How does a small helical protein grip a surface where aromatic and aliphatic side chains lie among lysines and exposed backbone? Burying a nonpolar group is generally favorable, but a polar group that gives up its water needs a new partner. That is the problem posed by a patch of strands and loops on ribosomal RNA small subunit methyltransferase D from Coxiellaceae. All the complexes described here are computed models, and the outcomes are predictions drawn from them, not measurements.

The target sequence: MIRHPKKRKLRIVGGKWRGRKISFPDLPTLRPTSNRIRETLFNWLHPYLKHSYCLDLFAGSGALGFESLSRGCTYSIFIDCSKSVIANLKKNASVLNATNVKFFQKTFPYNIFQGIKNTPFNIVFLDPPFYQDLINQAFFWLEKMDILAPESYIYVESEKDALLKPPKNWESYREKKTTKLFYGLFFRS

The starting minibinder, 84 residues long: DAEREAAEQAERILPIALKVVEEELREEIREHGELTPEAADRVYKKAKKRFKRLLKERGIPPQYYRDALFVFNVNYEEAADKLQ

Here is the predicted structure of the unmutated complex.
């Protein structure tokens, strides 16, 4: 196609930006977490968002990272491999006047956080492309890089039948299934 | 109120972090021409120590040091990434 893909919009569900819309390109690889799932997830996370540092490791539209900022997390870091996705995330941050954000164009797992160690994240969002076994790779990567706070929460969104193998020190805190997908929150200590 | 104070301290902290990050990385590039992964770890440790000292010298209340260090860390990573 010679013309750009059309834009889609999603609504921030709660917090200081409740009702605000952010845009994202209509790409096959962008499947934003639904309003219903985000409402459920952030009800689960509510006690832990204040003073948290959030990592949106497969950021896409930014739905999760921006919702966390809206609801009071201290900082959100957004990672995505797509140049156009990163550009769109920066545009949405500008529209929201979001200042506690950083964006890195990186392809998981290569060369993320190369200059430093121990950037302690309290909350991590793992919503990678389905059917590529990226979640289990991310579980091991997070521990290997030693970037998790002593008590942290890891959100996972996957195809319904994914075989998840979290580290032994992680426990399932919350989980739900729909007809098409699994989503859940692990507690790491 | 507590939210206003936190915003005021954040405005004080950010320039300190950016100055330290920029100066320490610029000095490494000037002396060695590039930023290797080993150098980035060494420079990080040096810059972090200087940053912590400046927080004390500028009277930043200690309750903001955790957030200040996070701000320092993410800005260091961004700057180092651009040099590699």
């Amino acid at each position: 196609m010679i013309r750009h893909p059309k834009k889609r919009k999603l609504r921030i569900v709660g917090g200081k930006w409740r009702g605000r819309k952010i845009s994202f390109p209509d790409l096959p690889t962008l499947r934003p977490t639904s309003n219903r799932i985000r409402e459920t997830l952030f009800n689960w996370l509510h006690p832990y968002l204040k003073h948290s540092y959030c990592l949106d490791l497969f950021a896409g539209s930014g739905a999760l990272g921006f919702e966390s900022l809206s609801r009071g997390c201290t900082y959100s870091i957004f990672i995505d491999c797509s140049k156009s996705v990163i550009a769109n995330l920066k545009k949405n941050a500008s529209v929201l006047n979001a200042t506690n954000v950083k964006f890195f164009q990186k392809t998981f797992p290569y060369n993320i956080f190369q200059g430093i160690k121990n950037t302690p994240f309290n909350i991590v969002f793992l919503d990678p492309p389905f059917y590529q076994d990226l979640i289990n790779q991310a579980f091991f990567w997070l521990e290997k890089m030693d970037i998790l706070a002593p008590e942290s929460y890891i959100y996972v969104e996957s195809e319904k039948d994914a075989l998840l193998k979290p580290p032994k020190n992680w426990e399932s805190y919350r989980e739900k299934k729909t007809t098409k997908l699994f989503y859940g929150l692990f507690f790491r200590s | 109120d507590a939210e206003r104070e936190a915003a005021e301290q954040a405005e004080r902290i950010l320039p300190i972090a950016l100055k330290v990050v920029e100066e320490e990385l610029r000095e490494e590039i000037r002396e060695h021409g590039e930023l290797t992964p080993e150098a980035a770890d060494r420079v990080y440790k040096k810059a972090k120590k200087r940053f912590k000292r400046l927080l004390k010298e500028r009277g930043i209340p200690p309750q903001y040091y955790r957030d200040a260090l996070f701000v320092f860390n993410v800005n260091y990573e961004e700057a180092a990434d651009k040099l590699q």

The binder meets the target through helix 3. Binder R66 and D67 hydrogen-bond to target Y53, and binder F70 sits among target Y53, Y75, I77, T119 and F121. Further along, binder E78 and D81 form salt bridges with target K102 and K106, respectively. Edits always refer to the binder. Each trial starts from the running best, and its edits are carried forward only if it improves on that design.

Trial 1 makes L14K, N75Y and E77Q, and underperforms the starting design in silico. Binder E77 hydrogen-bonds to the backbone of target Q114, G115 and I116; glutamine loses those bonds while staying against target F104 and F113. The new tyrosine rests on target K102 where asparagine offers a hydrogen bond, and position 14 in helix 1 has no lasting contact. The lost hydrogen bonds may explain the decline.

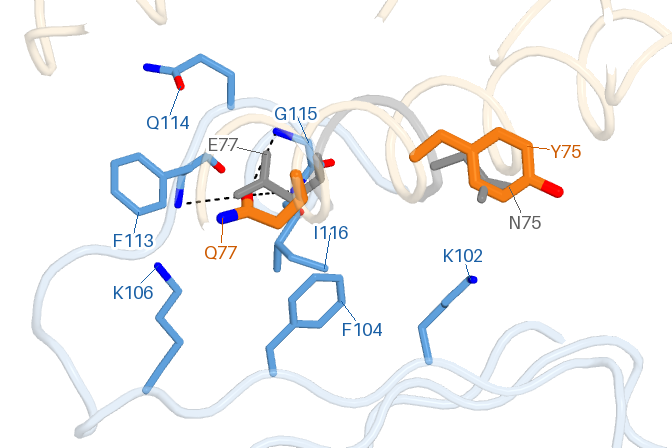
E77Q and N75Y, with old side chains in gray, new ones in orange, and target residues including K102, F104 and F113 in blue. In every panel, a dashed line is a polar contact in that particular model; a bond that most other predictions lack is treated as absent in the text.

Trial 2, with V71A, N73E and Y76H, is far less likely to bind, by the model. In the running best, binder N73 lies against target I116, V71 grazes target Y75, and Y76 has no steady partner. The variant cannot be placed reliably, so its contacts offer no explanation.

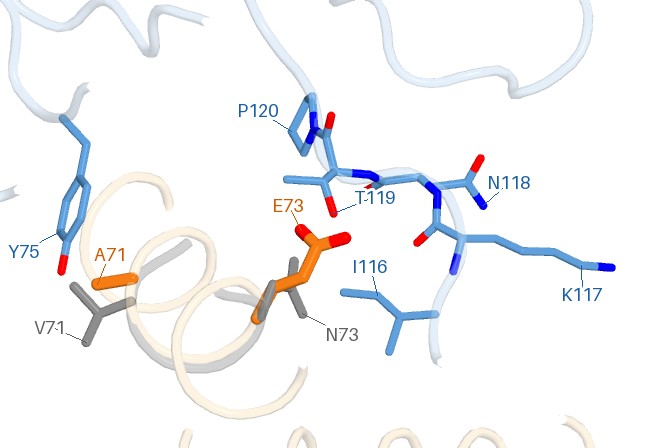
N73E and V71A overlaid on the earlier pose, near target Y75, I116 and N118.

Trial 3 combines A40R, F70N and N75S and is far inferior by the score. No dependable pose emerges. Binder A40 lacks a steady contact, but F70 occupies the target's aromatic cluster and N75 bonds to target K102. A small polar amide is plausibly a poor substitute for the phenyl ring, though that edit is not tested alone.

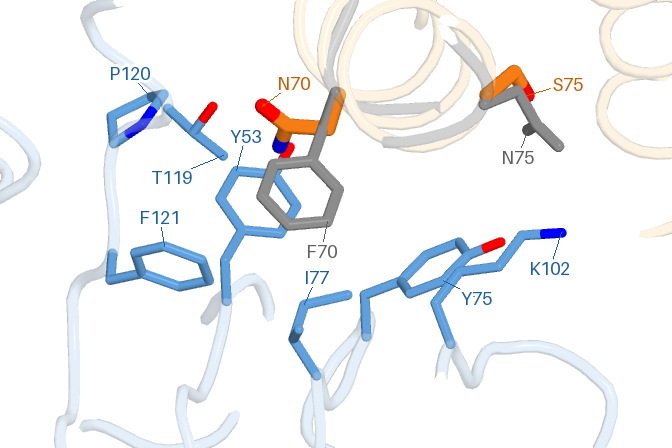
F70N and N75S overlaid on the earlier pose, near target Y53, Y75, K102 and F121.

Trial 4 introduces L69Q, V74I and E77I, and outperforms the starting design in silico. At binder position 77, isoleucine gives up glutamate's backbone hydrogen bonds and nestles among target F104, I112, F113 and I116. Binder I74 keeps valine's contacts with target I77 and K102 but trades target Y75 for T119. Binder Q69 brushes target N118, whose backbone gains a hydrogen bond from binder N73.

The likely lesson is that the surroundings of position 77 are mostly nonpolar. Isoleucine may repay the lost bonds with buried hydrocarbon, which the glutamine of trial 1 cannot supply as well. The three edits share the credit, and all pass into the new running best.

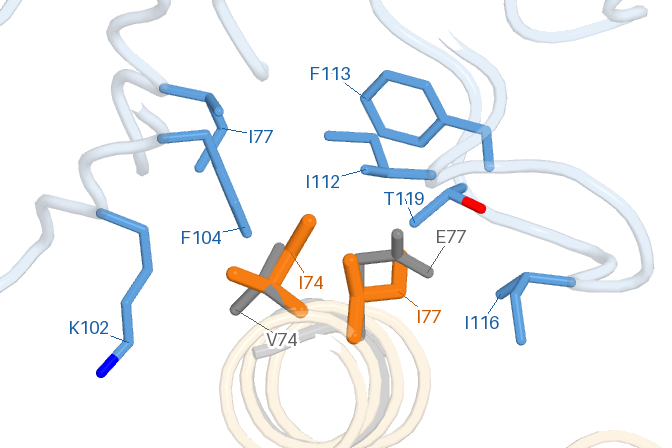
E77I and V74I among target I77, F104, I112, F113 and I116.

Trial 5 makes Y44D, Y76E and E78L, and underperforms the running best by a wide margin in silico. Both binder tyrosines lean on target I116 in that design, and binder E78 pairs with target K102. The variant has no trustworthy pose. Placing carboxylates beside an isoleucine while removing a salt bridge could be costly on both counts.

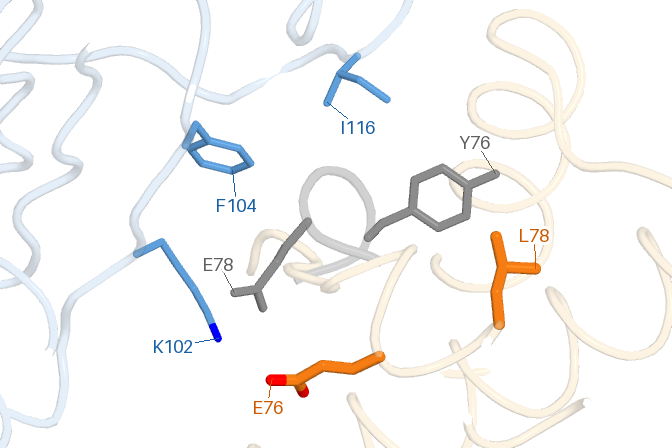
Y76E and E78L overlaid on the earlier pose, with target K102, F104 and I116.

Trial 6, carrying Y44W, R66I and F70L, is much less likely to bind, by the model. Binder R66 only skims target H51 and Y53 in the running best, whereas Y44 touches target I116 and F70 is well surrounded. The new contacts are uncertain, but leucine may lack the broad, flat face that suits the target's aromatic rings.

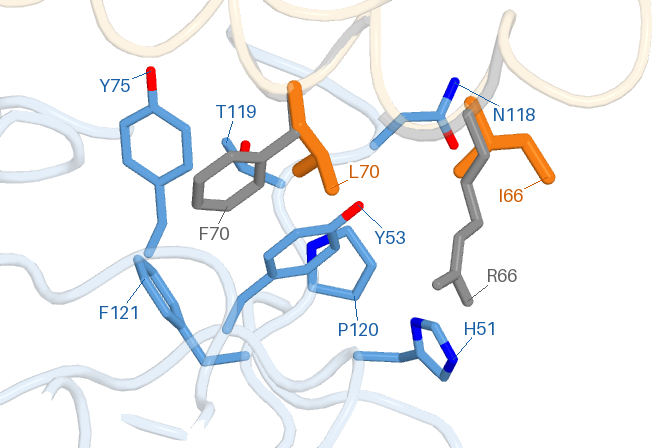
F70L and R66I overlaid on the earlier pose, near target H51, Y53, Y75 and F121.

Trial 7 edits the same positions with Y44W, R66V and F70V, and is far inferior by the score. Again the binder finds no convincing placement. Valine is shorter still than leucine and probably cannot span the space between target Y53 and F121, although the tryptophan common to both trials could also contribute.

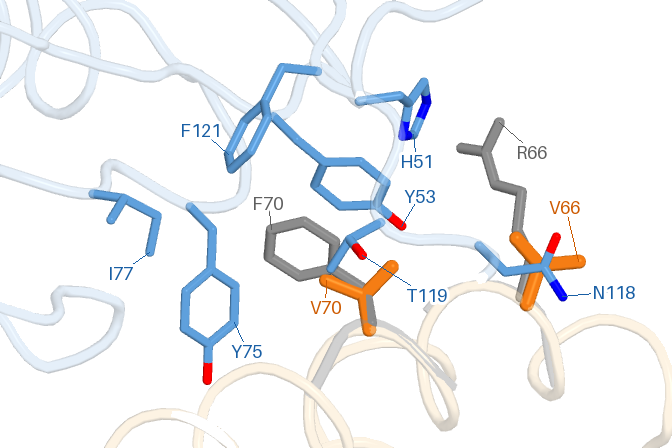
F70V and R66V overlaid on the earlier pose, near target H51, Y53, I77 and F121.

Trial 8 brings D1S, Y44Q and K48E, and greatly outperforms the running best in silico. On helix 2, the tyrosine resting on target I116 becomes a glutamine that lies against target G115 and hydrogen-bonds to its backbone. Glycine has no side chain to shield that backbone, so an amide may suit it well. Binder position 48 stays marginal, near target N118, and position 1 has no steady contact.

Helix 3 also adjusts. The backbone of binder R66 bonds to target Y53, Q69 reaches target T119, and F70 adds target I116, while binder N73 loses its bonds to the backbone of target K117 and N118. No single edit can claim the gain, and all three join the running best.

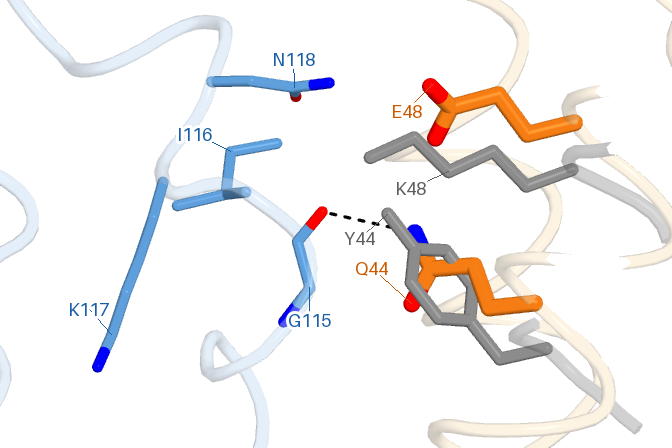
Y44Q and K48E beside target G115, I116, K117 and N118.

Trial 9 tries R66F, D67M and F70V, leaving the design far less likely to bind, by the model. In the running best, binder R66 hydrogen-bonds to the backbone of target H51, and both R66 and D67 bond to target Y53. The variant's pose is unresolved, but its nonpolar side chains presumably cannot rebuild this network, and the ring at 70 is gone too.

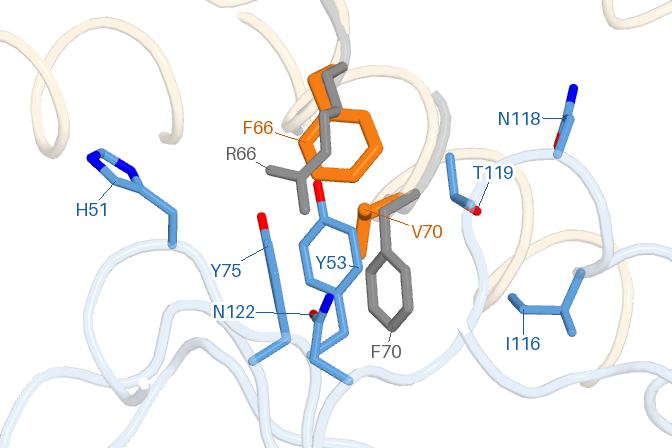
F70V and R66F overlaid on the earlier pose, near target H51, Y53 and Y75.

Trial 10, with Q44N, F70L and N73W, underperforms heavily in silico. Binder N44 preserves the bond to target G115, but the pose shifts. Binder L70 keeps target Y53, T119 and F121 and adds P120, yet loses target Y75, I77 and I116. Tryptophan rests on target I116, replacing binder N73's hydrogen bonds to target N118 and T119. Binder R66 moves from the backbone of target H51 to that of T119. The helix appears to be reseated less favorably, despite its new contacts.

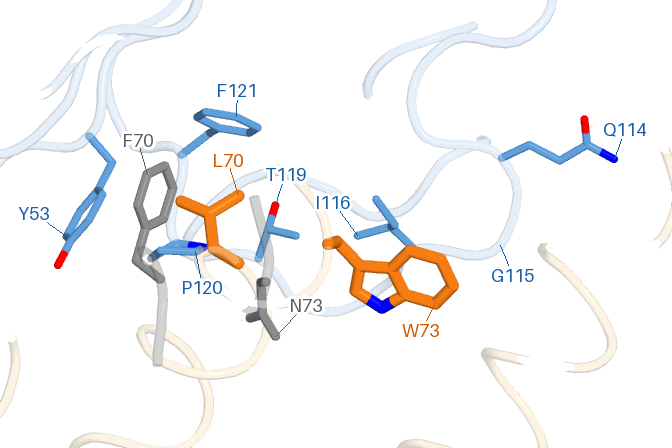
F70L and N73W with target Y53, I116, T119, P120 and F121.

Trial 11 makes V71L, N73T and N75F and is markedly inferior by the score. Leucine, like valine, touches target Y75. Threonine trades the hydrogen bonds with target N118 and T119 for contact with target I116, and phenylalanine lies on target K102 without bonding to it. Binder Q69 also loses its hold on target T119. Since binder F70 is intact, the result suggests that the polar contacts around it matter too.

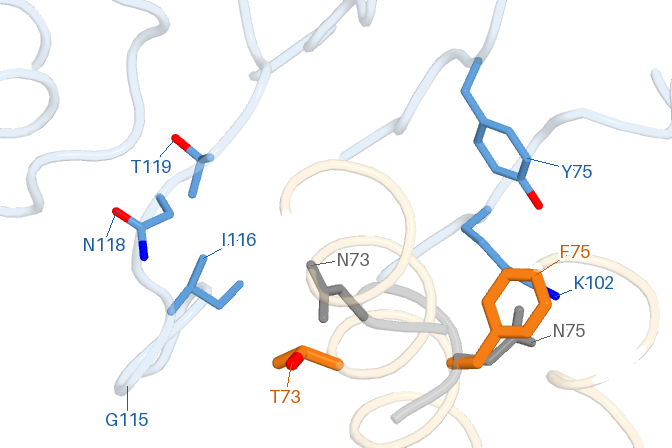
N73T and N75F with target K102, I116, N118 and T119.

Trial 12 combines F70L, V71R and N73D, and by the model is far less likely to bind. It yields no reliable complex. Besides removing the ring, it puts charges where binder V71 meets target Y75 and binder N73 meets target N118 and T119. Aspartate's side chain cannot donate hydrogen bonds as asparagine's does, which may add to the cost.

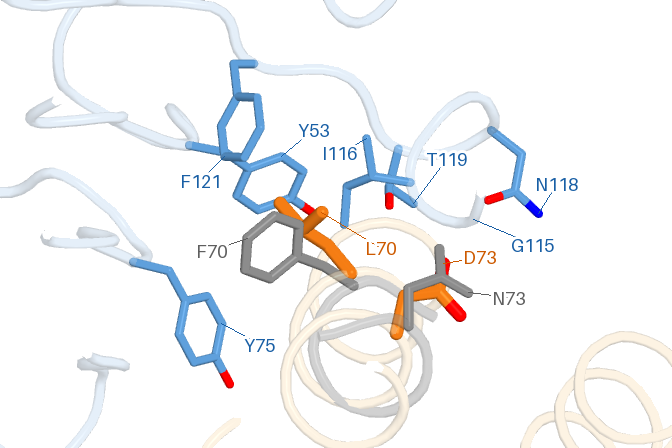
F70L and N73D overlaid on the earlier pose, near target Y53, Y75, N118 and T119.

Trial 13 introduces V71W, I74D and I77K, and underperforms severely in silico. In the running best, binder I74 and I77 together cover target F104 and F113 and the neighboring isoleucines. The variant cannot be positioned with confidence. Burying charges on that oily surface would probably be expensive, and tryptophan may crowd target Y75.

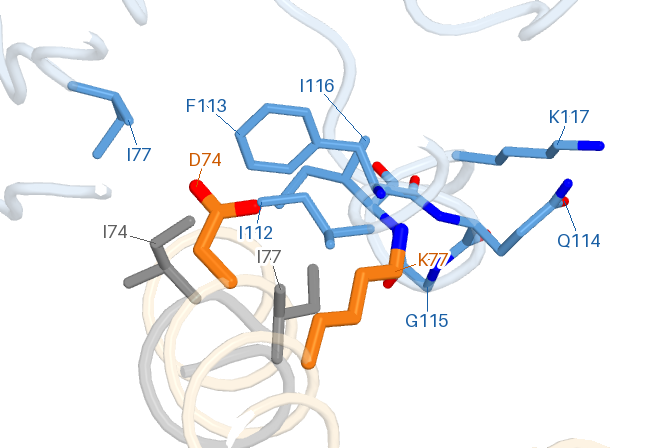
I77K and I74D overlaid on the earlier pose, near target I77, I112, F113 and I116.

Trial 14, carrying E48Q, D67A and E78F, is far inferior by the score. Phenylalanine still lies against target K102 and F104 but cannot form glutamate's salt bridge, and alanine loses the hydrogen bond to target Y53. Binder Q48 has no steady partner, Q44 lets go of target G115, and R66 loses its bond to target H51. A new salt bridge from binder E3 to target K50 apparently does not compensate.

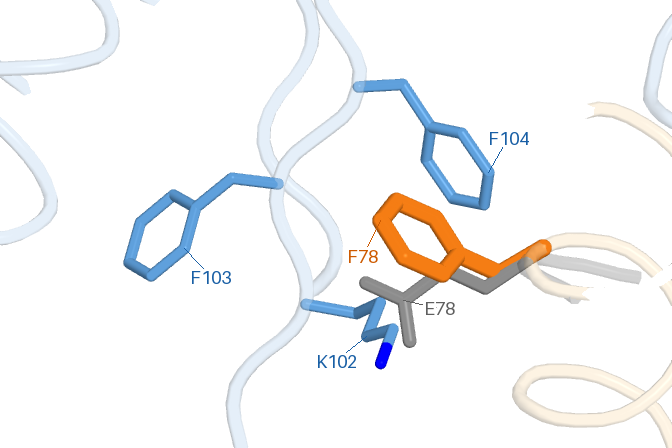
E78F beside target K102, F103 and F104.

Trial 15 makes R66L, Q69Y and F70V, giving a design much less likely to bind, by the model. The edits remove the arginine that bonds to target H51 and Y53, enlarge the residue against target N118 and T119, and shrink the one in the aromatic cluster. Any of these could matter, and the pose is too uncertain to say which.

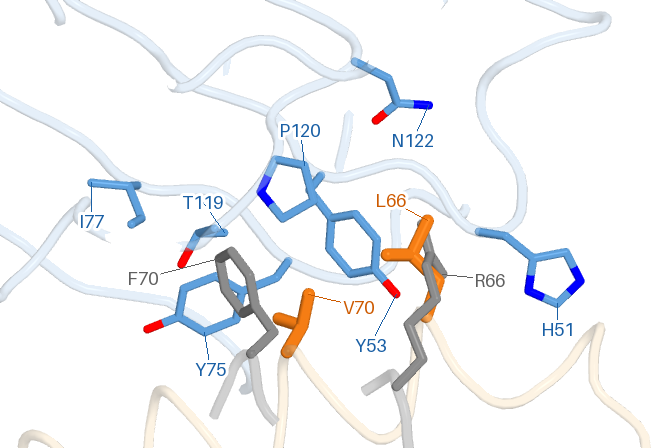
F70V and R66L with target H51, Y53, Y75 and I77.

Trial 16 tries R66Y, D67M and F70N, and strongly underperforms in silico. No credible pose is found. As in trial 9, the side chains that bond to target Y53 disappear along with the ring beside it, which likely leaves this end of helix 3 poorly anchored.

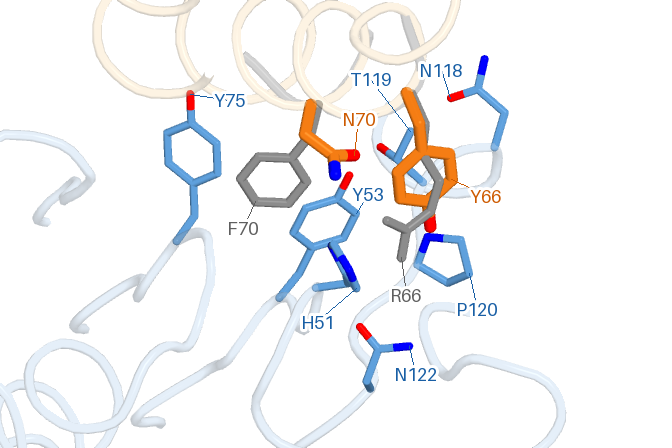
F70N and R66Y overlaid on the earlier pose, near target H51, Y53 and Y75.

Trial 17, with E11K, I74V and I77E, is inferior to the running best by the score. Binder V74 loses target F104 and F113 while picking up target Y75. Binder E77 hydrogen-bonds to the backbone of target F113 but no longer touches target G115 or I116. Position 11 has no lasting contact either way, so this partial reversal of trial 4 supports the value of the isoleucines as a pair, without separating them.

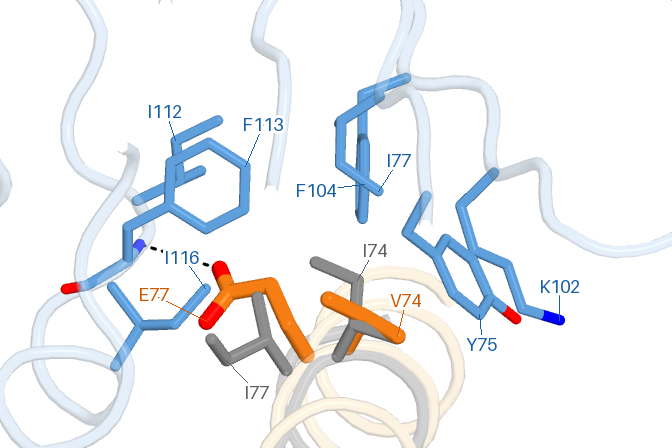
I77E and I74V among target Y75, F104, I112, F113 and I116.

The best design overall is the one from trial 8, which carries D1S, Y44Q, K48E, L69Q, V74I and E77I. It far outperforms the start in silico, and its interface is predicted with confidence.

Its sequence: SAEREAAEQAERILPIALKVVEEELREEIREHGELTPEAADRVQKKAEKRFKRLLKERGIPPQYYRDAQFVFNINYIEAADKLQ

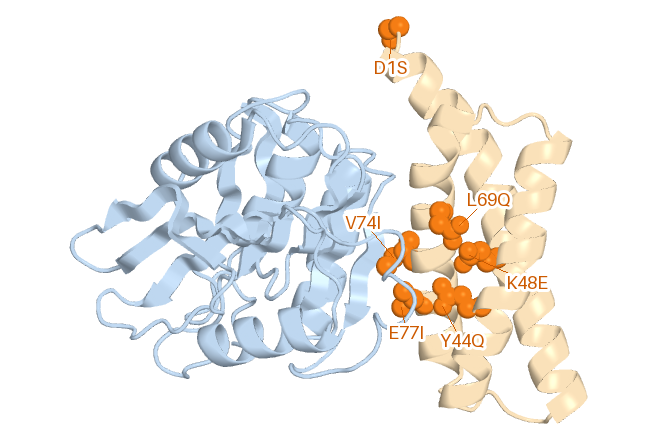
The whole final complex, with the target pale blue, the binder pale orange, and side chains that differ from the start as orange spheres.

For this target, the predictions favor a nonpolar stripe along helix 3. Binder position 70 suits phenylalanine, set among target Y53, Y75, I77, I116 and F121; every variant with leucine, valine or asparagine there fares far worse, though always alongside other edits. Isoleucines at binder 74 and 77 extend the stripe over target F104 and F113, and binder V71 borders it at target Y75.

Around that stripe, the predictions favor polar side chains with specific partners: glutamine at 44 for the backbone of target G115, arginine at 66 and aspartate at 67 for target Y53, asparagine at 73 for target N118 and T119, and asparagine at 75 and glutamate at 78 for target K102. Binder D81 pairs with target K106 but is never varied. The models argue against shrinking the ring at 70, placing charge in the stripe, or exchanging the surrounding hydrogen bonds and salt bridges for nonpolar bulk.